# Designing a minibinder for a PadR family regulator

The target is a PadR family transcriptional regulator from Phycisphaerae, or possibly one domain of it.

Target sequence: MPRVNRTRFAVLGMLVAGPRSGYDLKQAFDEQIRHFWSESLGQIYPTLHRLRDEKLVSARTQRRPGRPERTVYTITARGRAAFEAWLTEPAAPSTVRNELLLKIFFGTEMSPEHVLEHIERHEASQRELRDLYTLFAREIDERPATAERRLYWKLALSSGRHINRARLAWCREAKAMIREQLAPARSDAR

Starting binder sequence: NDLEGVQSAFLLLLAWFQENFKRKEEADGDDDEEEELEAEERRLRRLLRAARRVARSIERNQRQ

In silico complex, binder last:
Amino acid sequence: MPRVNRTRFAVLGMLVAGPRSGYDLKQAFDEQIRHFWSESLGQIYPTLHRLRDEKLVSARTQRRPGRPERTVYTITARGRAAFEAWLTEPAAPSTVRNELLLKIFFGTEMSPEHVLEHIERHEASQRELRDLYTLFAREIDERPATAERRLYWKLALSSGRHINRARLAWCREAKAMIREQLAPARSDAR
Amino acid sequence: NDLEGVQSAFLLLLAWFQENFKRKEEADGDDDEEEELEAEERRLRRLLRAARRVARSIERNQRQ
């Protein structure tokens, strides 16, 4: 299977809800979509240019009283069909790299105190993420939505919360194992 | 990747900003609805700032 161009389908997905200016698309891309992918994404404007050339979006100049001119993009029927076809394709596998794990694997090459520092730093970040998920869980429960929409919001958050809980549990275990090795011998010579 | 954990938050924010944008395009000059939608945008931006703070904290911890 050829590699999916994630930027093109993210842009098409944003346009399914209705026409958007290039500036609005750039803002959504920079503020939300870029953080969703773990890999570098292509630039928004070259992607819009290609989508227009492929007739998956159309572009028009819009004038508004008291505002600068802007280019407004609209998904075409062809673009919607391409997006819907992509939605039904199997998800591409994720590439995962874990620099913390690699450093711990070579832990004998540094002090155990330094290994603990890496784990404690990671744990602090994961606690901040846990608090964020508590906030978002409350938002999901309180925000007006259909049952179907709330289901998919809950699924997205639940995935992240399970990963976060597992990482926190591992941090506790790893610190205990390292600290046990650092403790002075408690028993007499046998 | 440690940022994988914040992806859920940014995905939810994308959905909520898109919903609010659509409603703003449909408001058609209704002053009460426009005020409600601006208040909602301020709420979403507070949630966005919280998520971005956590993402930046994770990035700082990875670079040390």

All structures and outcomes here are computed, with each verdict resting on a predicted interface score rather than an experiment.

## Mutant 1

Q: How does F21Y, in the binder's first helix, compare with the starting design?

A: The two score about the same, so the starting design remains the parent. Binder F21 rests against target R20. Tyrosine keeps that contact and adds a hydrogen bond to the backbone of target P19, while binder S8 loses touch with target Y133. The extra hydroxyl finds a partner but brings no net benefit.

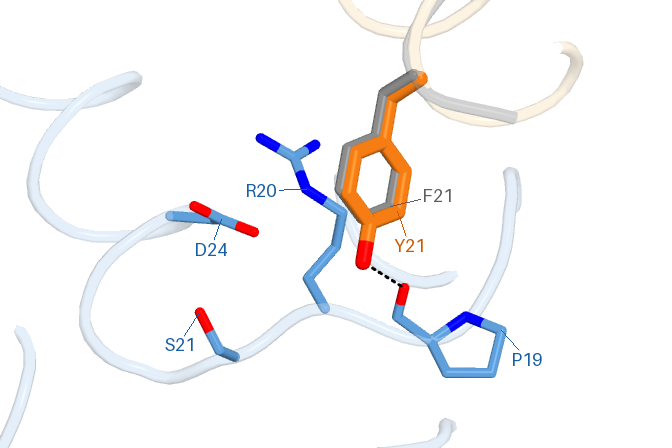
F21Y beside target P19, R20, S21 and D24, with the old side chain in gray, the new one in orange and target residues in blue. Only one of the repeated predictions is pictured each time, with dashes for its possible hydrogen bonds; some don't hold up in repeat predictions, and the text doesn't count them.

## Mutant 2

Q: What does Q64K do at the binder's C-terminus?

A: It leaves the score essentially unchanged and is not kept. Binder Q64 lies against target R121 and hydrogen-bonds to it, whereas lysine only grazes target K103. Elsewhere, binder F10 gains contact with target F36, and binder Q7 loses its hydrogen bond to that residue's backbone. The terminal link to R121 appears dispensable.

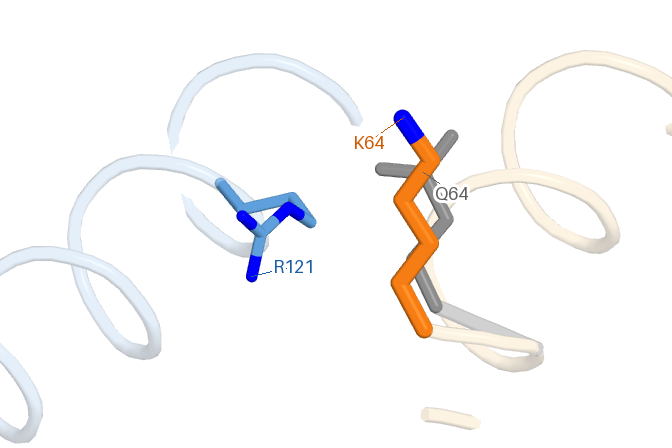
Q64K shown with target R121.

## Mutant 3

Q: How does W16H, in the first helix, fare?

A: By the score it is far inferior, and the parent stays. Binder W16 nestles among target F136, E139, I140, R143 and W153. With histidine there, the binder cannot be placed on the target with confidence. The smaller, more polar ring probably cannot cover the hydrophobic surface that tryptophan buries. As a lone replacement, this points directly to position 16 as an anchor.

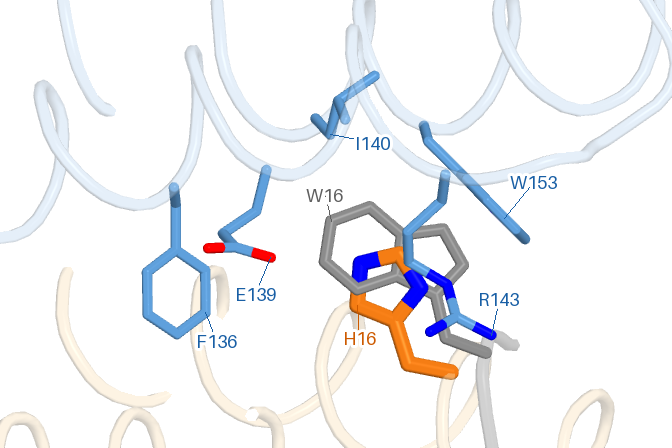
W16H among target F136, E139, I140, R143 and W153.

## Mutant 4

Q: What follows from D2Q/Q18D/K22I/L44G, spread over the N-terminus and both helices?

A: The mutant is far inferior by the score and is discarded. No reliable binding pose emerges. In the parent, binder Q18 touches target M14 and hydrogen-bonds to its backbone and to target R20, while binder D2, K22 and L44 only skim the target. Aspartate may be too short to stand in for Q18, and glycine may weaken the second helix, but neither effect is isolated.

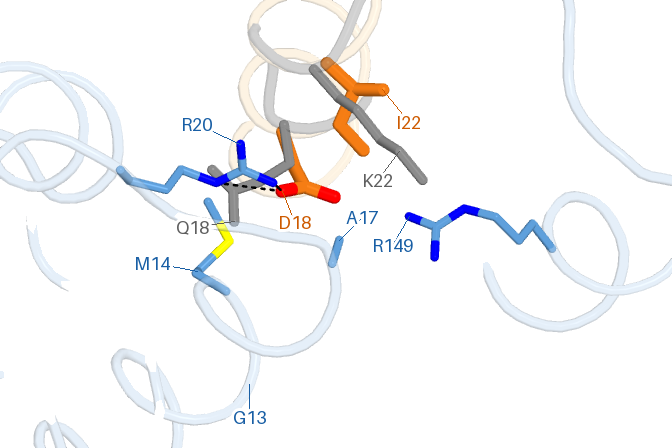
Q18D and K22I near target G13, M14, A17, R20 and R149.

## Mutant 5

Q: How does F10M/E19S/K22T/L48I compare with the parent?

A: The score puts it far below the parent, which is retained. Its placement on the target is uncertain. In the parent, binder F10 leans on target H35, binder E19 forms a salt bridge with target R149, and binder L48 touches target E31. Binder K22 makes little contact. Removing an aromatic ring and a charge pair together could explain the decline, though the blame cannot be divided.

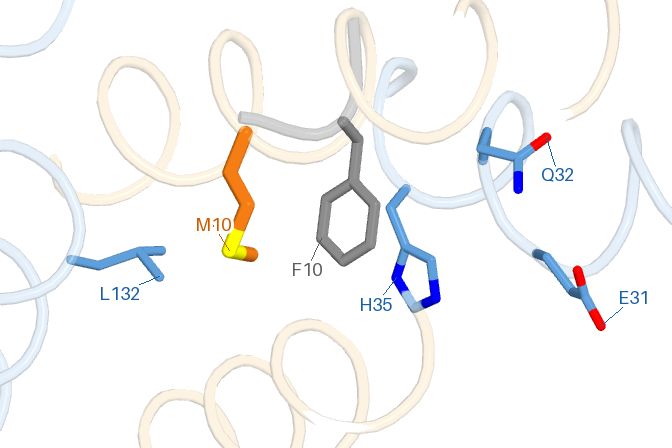
F10M near target E31, Q32, H35 and L132, with the mutant overlaid on the parent's pose.

## Mutant 6

Q: What is the effect of N1Q, in the binder's N-terminal loop?

A: The score hardly moves, and the parent is unchanged. Both asparagine and glutamine make a backbone-to-backbone hydrogen bond with target R97, which may be why a longer side chain matters little. Binder E4 also loses its salt bridge with target R167, at no evident cost.

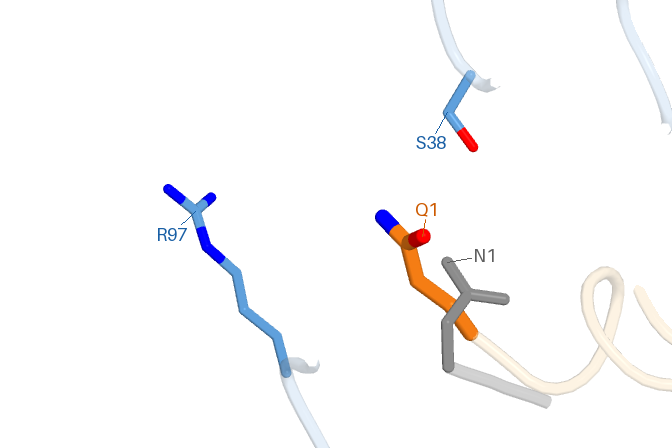
N1Q beside target S38 and R97.

## Mutant 7

Q: How does S8A/E25R/E40M/A50G, which alters both helices, turn out?

A: It is far inferior by the score and is dropped. The prediction finds no convincing pose. In the parent, binder S8 touches target Y133 and hydrogen-bonds to the backbone of target A156, and binder E40 pairs with target R143. Binder E25 and A50 have little or no target contact. The mutant removes a hydroxyl and an acidic partner and puts glycine in a helix, any of which could contribute.

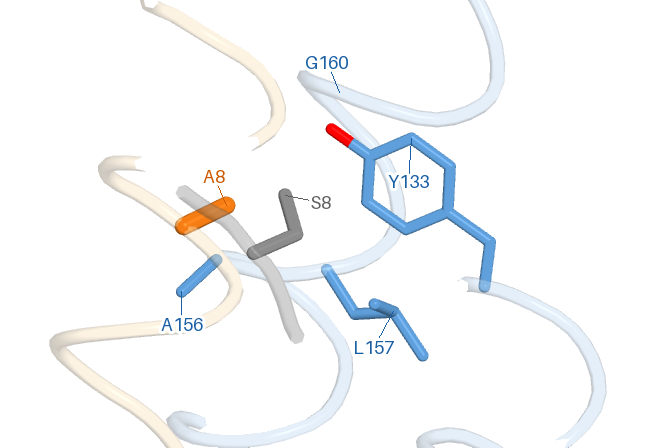
S8A near target Y133, A156, L157 and G160.

## Mutant 8

Q: What happens with R43W/A51L/R53K/Q64N, in the second helix and the tail?

A: This mutant is inferior by the score, so the parent stands. Binder R43 forms salt bridges with target E139 and E142, whereas tryptophan offers only a hydrogen bond to E139. Binder L51 touches target L132 as alanine does, position 53 has no steady target contact, and binder N64 gives up target R121.

The first helix gains some packing, but binder L47 loses target L135 and binder S57 loses its hydrogen bond to target E128. The missing salt bridges are a plausible cause, though R43W is not tested alone.

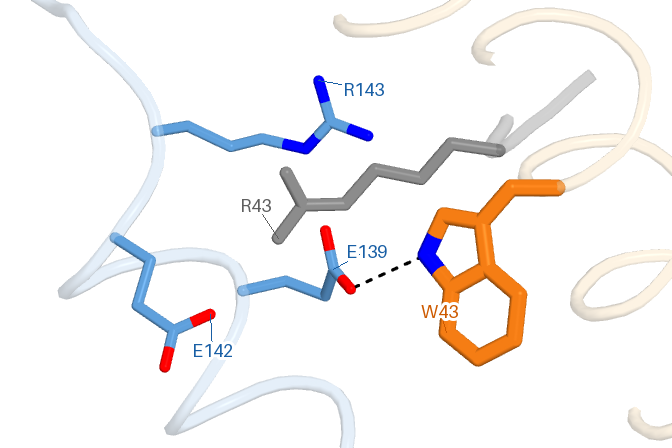
R43W beside target E139, E142 and R143.

## Mutant 9

Q: Where does F10R/L14H/E19L/L48R rank?

A: It ranks far below the parent by the score and is not carried forward. No trustworthy pose is predicted. In the parent, binder F10, L14 and L48 cover target H35, Q32, I33 and E31, and binder E19 pairs with target R149. The mutant makes those hydrophobic side chains polar or charged, and makes the acidic one hydrophobic. That reversal probably mismatches the surface, but no single replacement can be held responsible.

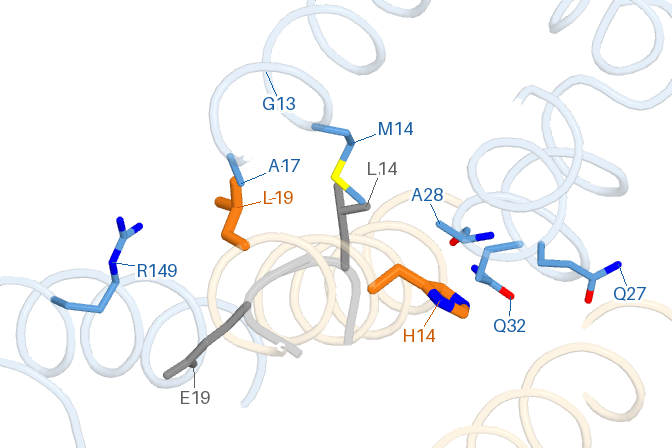
E19L and L14H near target M14, A17, A28, Q32 and R149.

## Mutant 10

Q: What does L13Q do in the first helix?

A: The result is inferior by the score, and leucine stays. Both side chains lie against target F136, so the contact survives while its chemistry changes. A polar amide is probably a poorer neighbor for that ring than leucine's hydrocarbon. Binder R23 also comes close to the like-charged target R143, and a new contact between binder F10 and target F36 does not make up the difference.

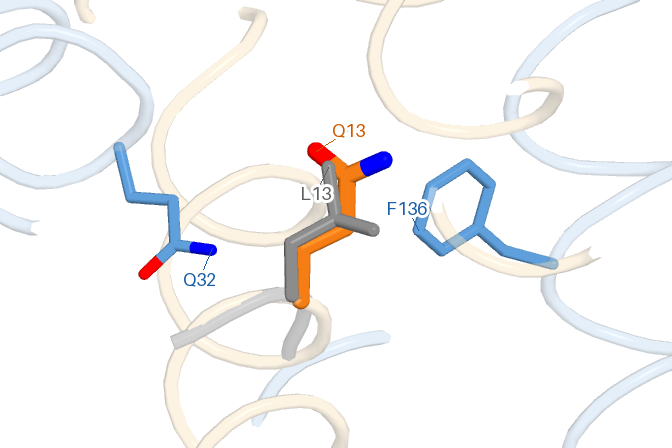
L13Q with target Q32 and F136.

## Mutant 11

Q: How does Q7M/L12F/W16Y/F21Y, all in the first helix, perform?

A: The score marks it as far inferior, leaving the parent in place. The docking arrangement is uncertain. In the parent, binder Q7 contacts target F36, and binder L12 fits against target F136, I140, W153 and L157, next to binder W16. F21Y is neutral alone, so suspicion falls on the other replacements. Phenylalanine may crowd position 12, and losing tryptophan echoes W16H, but both remain inferences.

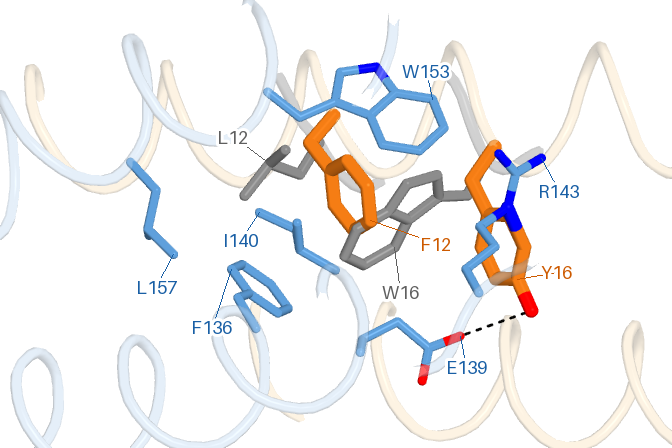
W16Y and L12F among target F136, E139, I140, R143, W153 and L157.

## Mutant 12

Q: What comes of F21K, in the first helix?

A: It is superior by the score and becomes the new parent. Where binder F21 rests on target R20, lysine lies against target D24 and forms a salt bridge with it. Charge pairing probably explains the gain, since neither phenylalanine nor tyrosine can supply it. Binder K22 and S57 also gain hydrogen bonds, to the backbone of target A17 and to target S125 respectively, although binder E25 now sits near the like-charged target D24.

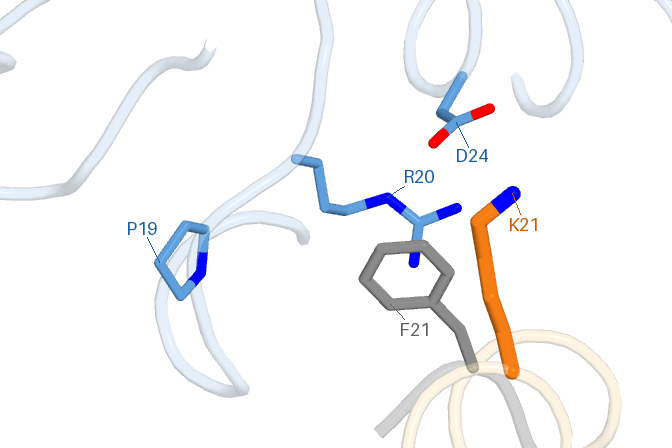
F21K beside target P19, R20 and D24.

## Mutant 13

Q: How does A9L, in the first helix, compare with the F21K parent?

A: The two are about level by the score, so alanine stays. Binder A9 touches target F136, and leucine extends that contact to target L129, L132 and Y133. However, binder S8 loses target Y133, binder A51 loses target L132, and binder K22 loses its hydrogen bond to target A17. The larger side chain seems to redistribute packing more than add to it.

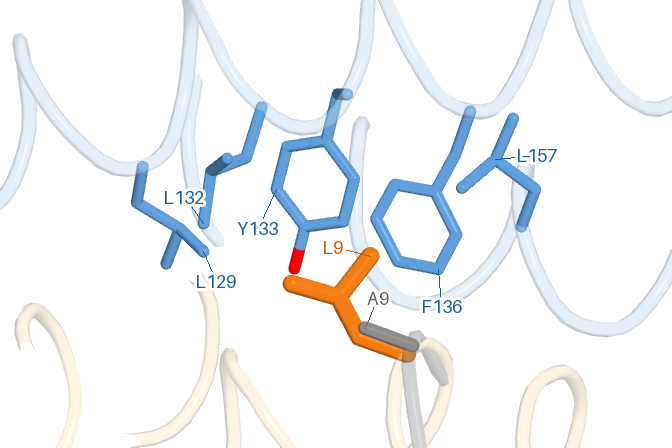
A9L among target L129, L132, Y133, F136 and L157.

## Mutant 14

Q: What does D2S/Q7M/E19D/E40D do to the F21K parent?

A: The combination is superior by the score and takes over as the parent. Binder M7 lies against target F36 as glutamine does, with a more hydrophobic side chain. The shorter binder D19 and D40 keep the salt bridges to target R149 and R143, though D40 is near the acidic target E139. Binder S2 gives up aspartate's faint contacts with target H122 and R167.

Binder S8 shifts from target Y133 to L157, binder L14 gains target M14, and binder L44 settles against target R143. Binder S57 loses its hydrogen bond to target S125. Closer packing with the charge pairs intact may explain the gain, but no one replacement can claim it. Q7M also appears in mutant 11, so it is evidently tolerated in at least some settings.

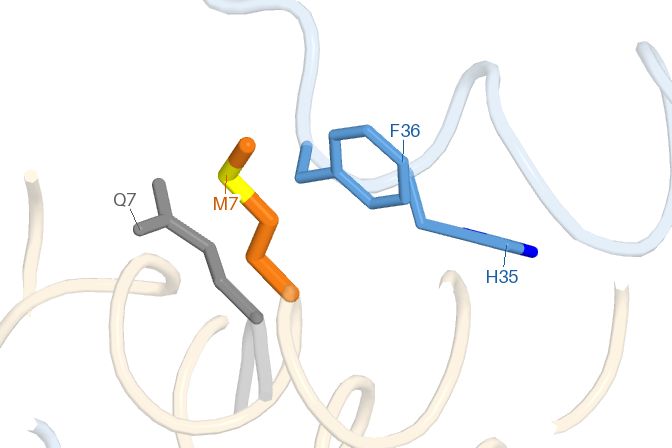
Q7M beside target H35 and F36.

## Mutant 15

Q: How does F17R, in the first helix, affect this parent?

A: By the score it is far inferior, and the parent is kept. Binder F17 lies against target Q32, whereas arginine forms a salt bridge with target E31. Binder L11 loses target F36, binder L14 loses target I33, and binder S8 loses target L157. New contacts from binder S2, L3 and D19 do not compensate. The aromatic ring probably helps seat the helix, so this salt bridge comes at the expense of hydrophobic packing.

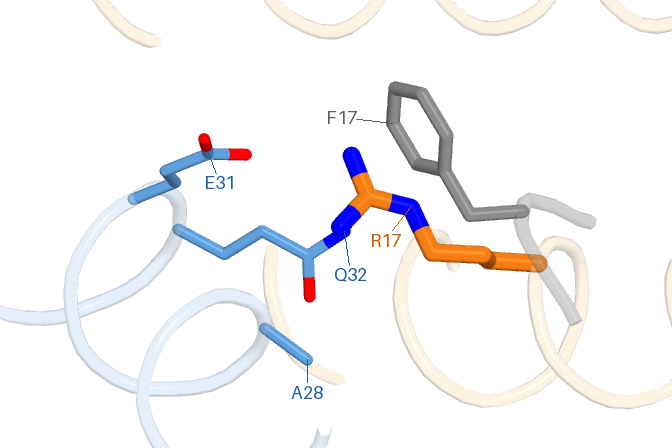
F17R near target A28, E31 and Q32.

## The best design

Mutant 14 is the best overall, carrying D2S/Q7M/E19D/F21K/E40D relative to the start. It is superior to the starting design by the score, and its interface is predicted with confidence.

Final binder sequence: NSLEGVMSAFLLLLAWFQDNKKRKEEADGDDDEEEELEADERRLRRLLRAARRVARSIERNQRQ

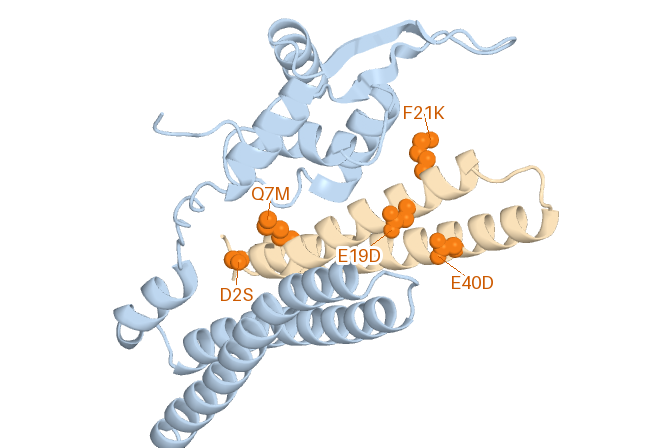
The whole final complex, with the target in pale blue, the binder in pale orange and the side chains that differ from the start as orange spheres.

## What this target wants from a binder

The predictions favor a hydrophobic face on the first helix. Tryptophan at binder position 16 covers target F136, I140 and W153, leucine at 13 meets target F136, and phenylalanine at 17 rests on target Q32. Single replacements support each of these choices. Binder M7, F10, L11, L12 and L14 extend the face, and binder L47, A51 and V54 add packing from the second helix, though none is tested alone.

Around this core, the predictions favor complementary charges. Lysine at binder position 21, facing target D24, has the clearest support. The best design also keeps acidic side chains at 19 and 40 for target R149 and R143, and arginine at 43 for target E139 and E142. Binder S8 and Q18 supply hydrogen bonds to the target backbone. The terminal residues tolerate the single replacements tried, and position 9 accepts alanine or leucine.

The predictions argue against shrinking binder W16 or putting polar or charged side chains at 13 and 17, even to gain a salt bridge. Mutants that remove the charge pairs or put glycine in the second helix also fare poorly, although always alongside other replacements.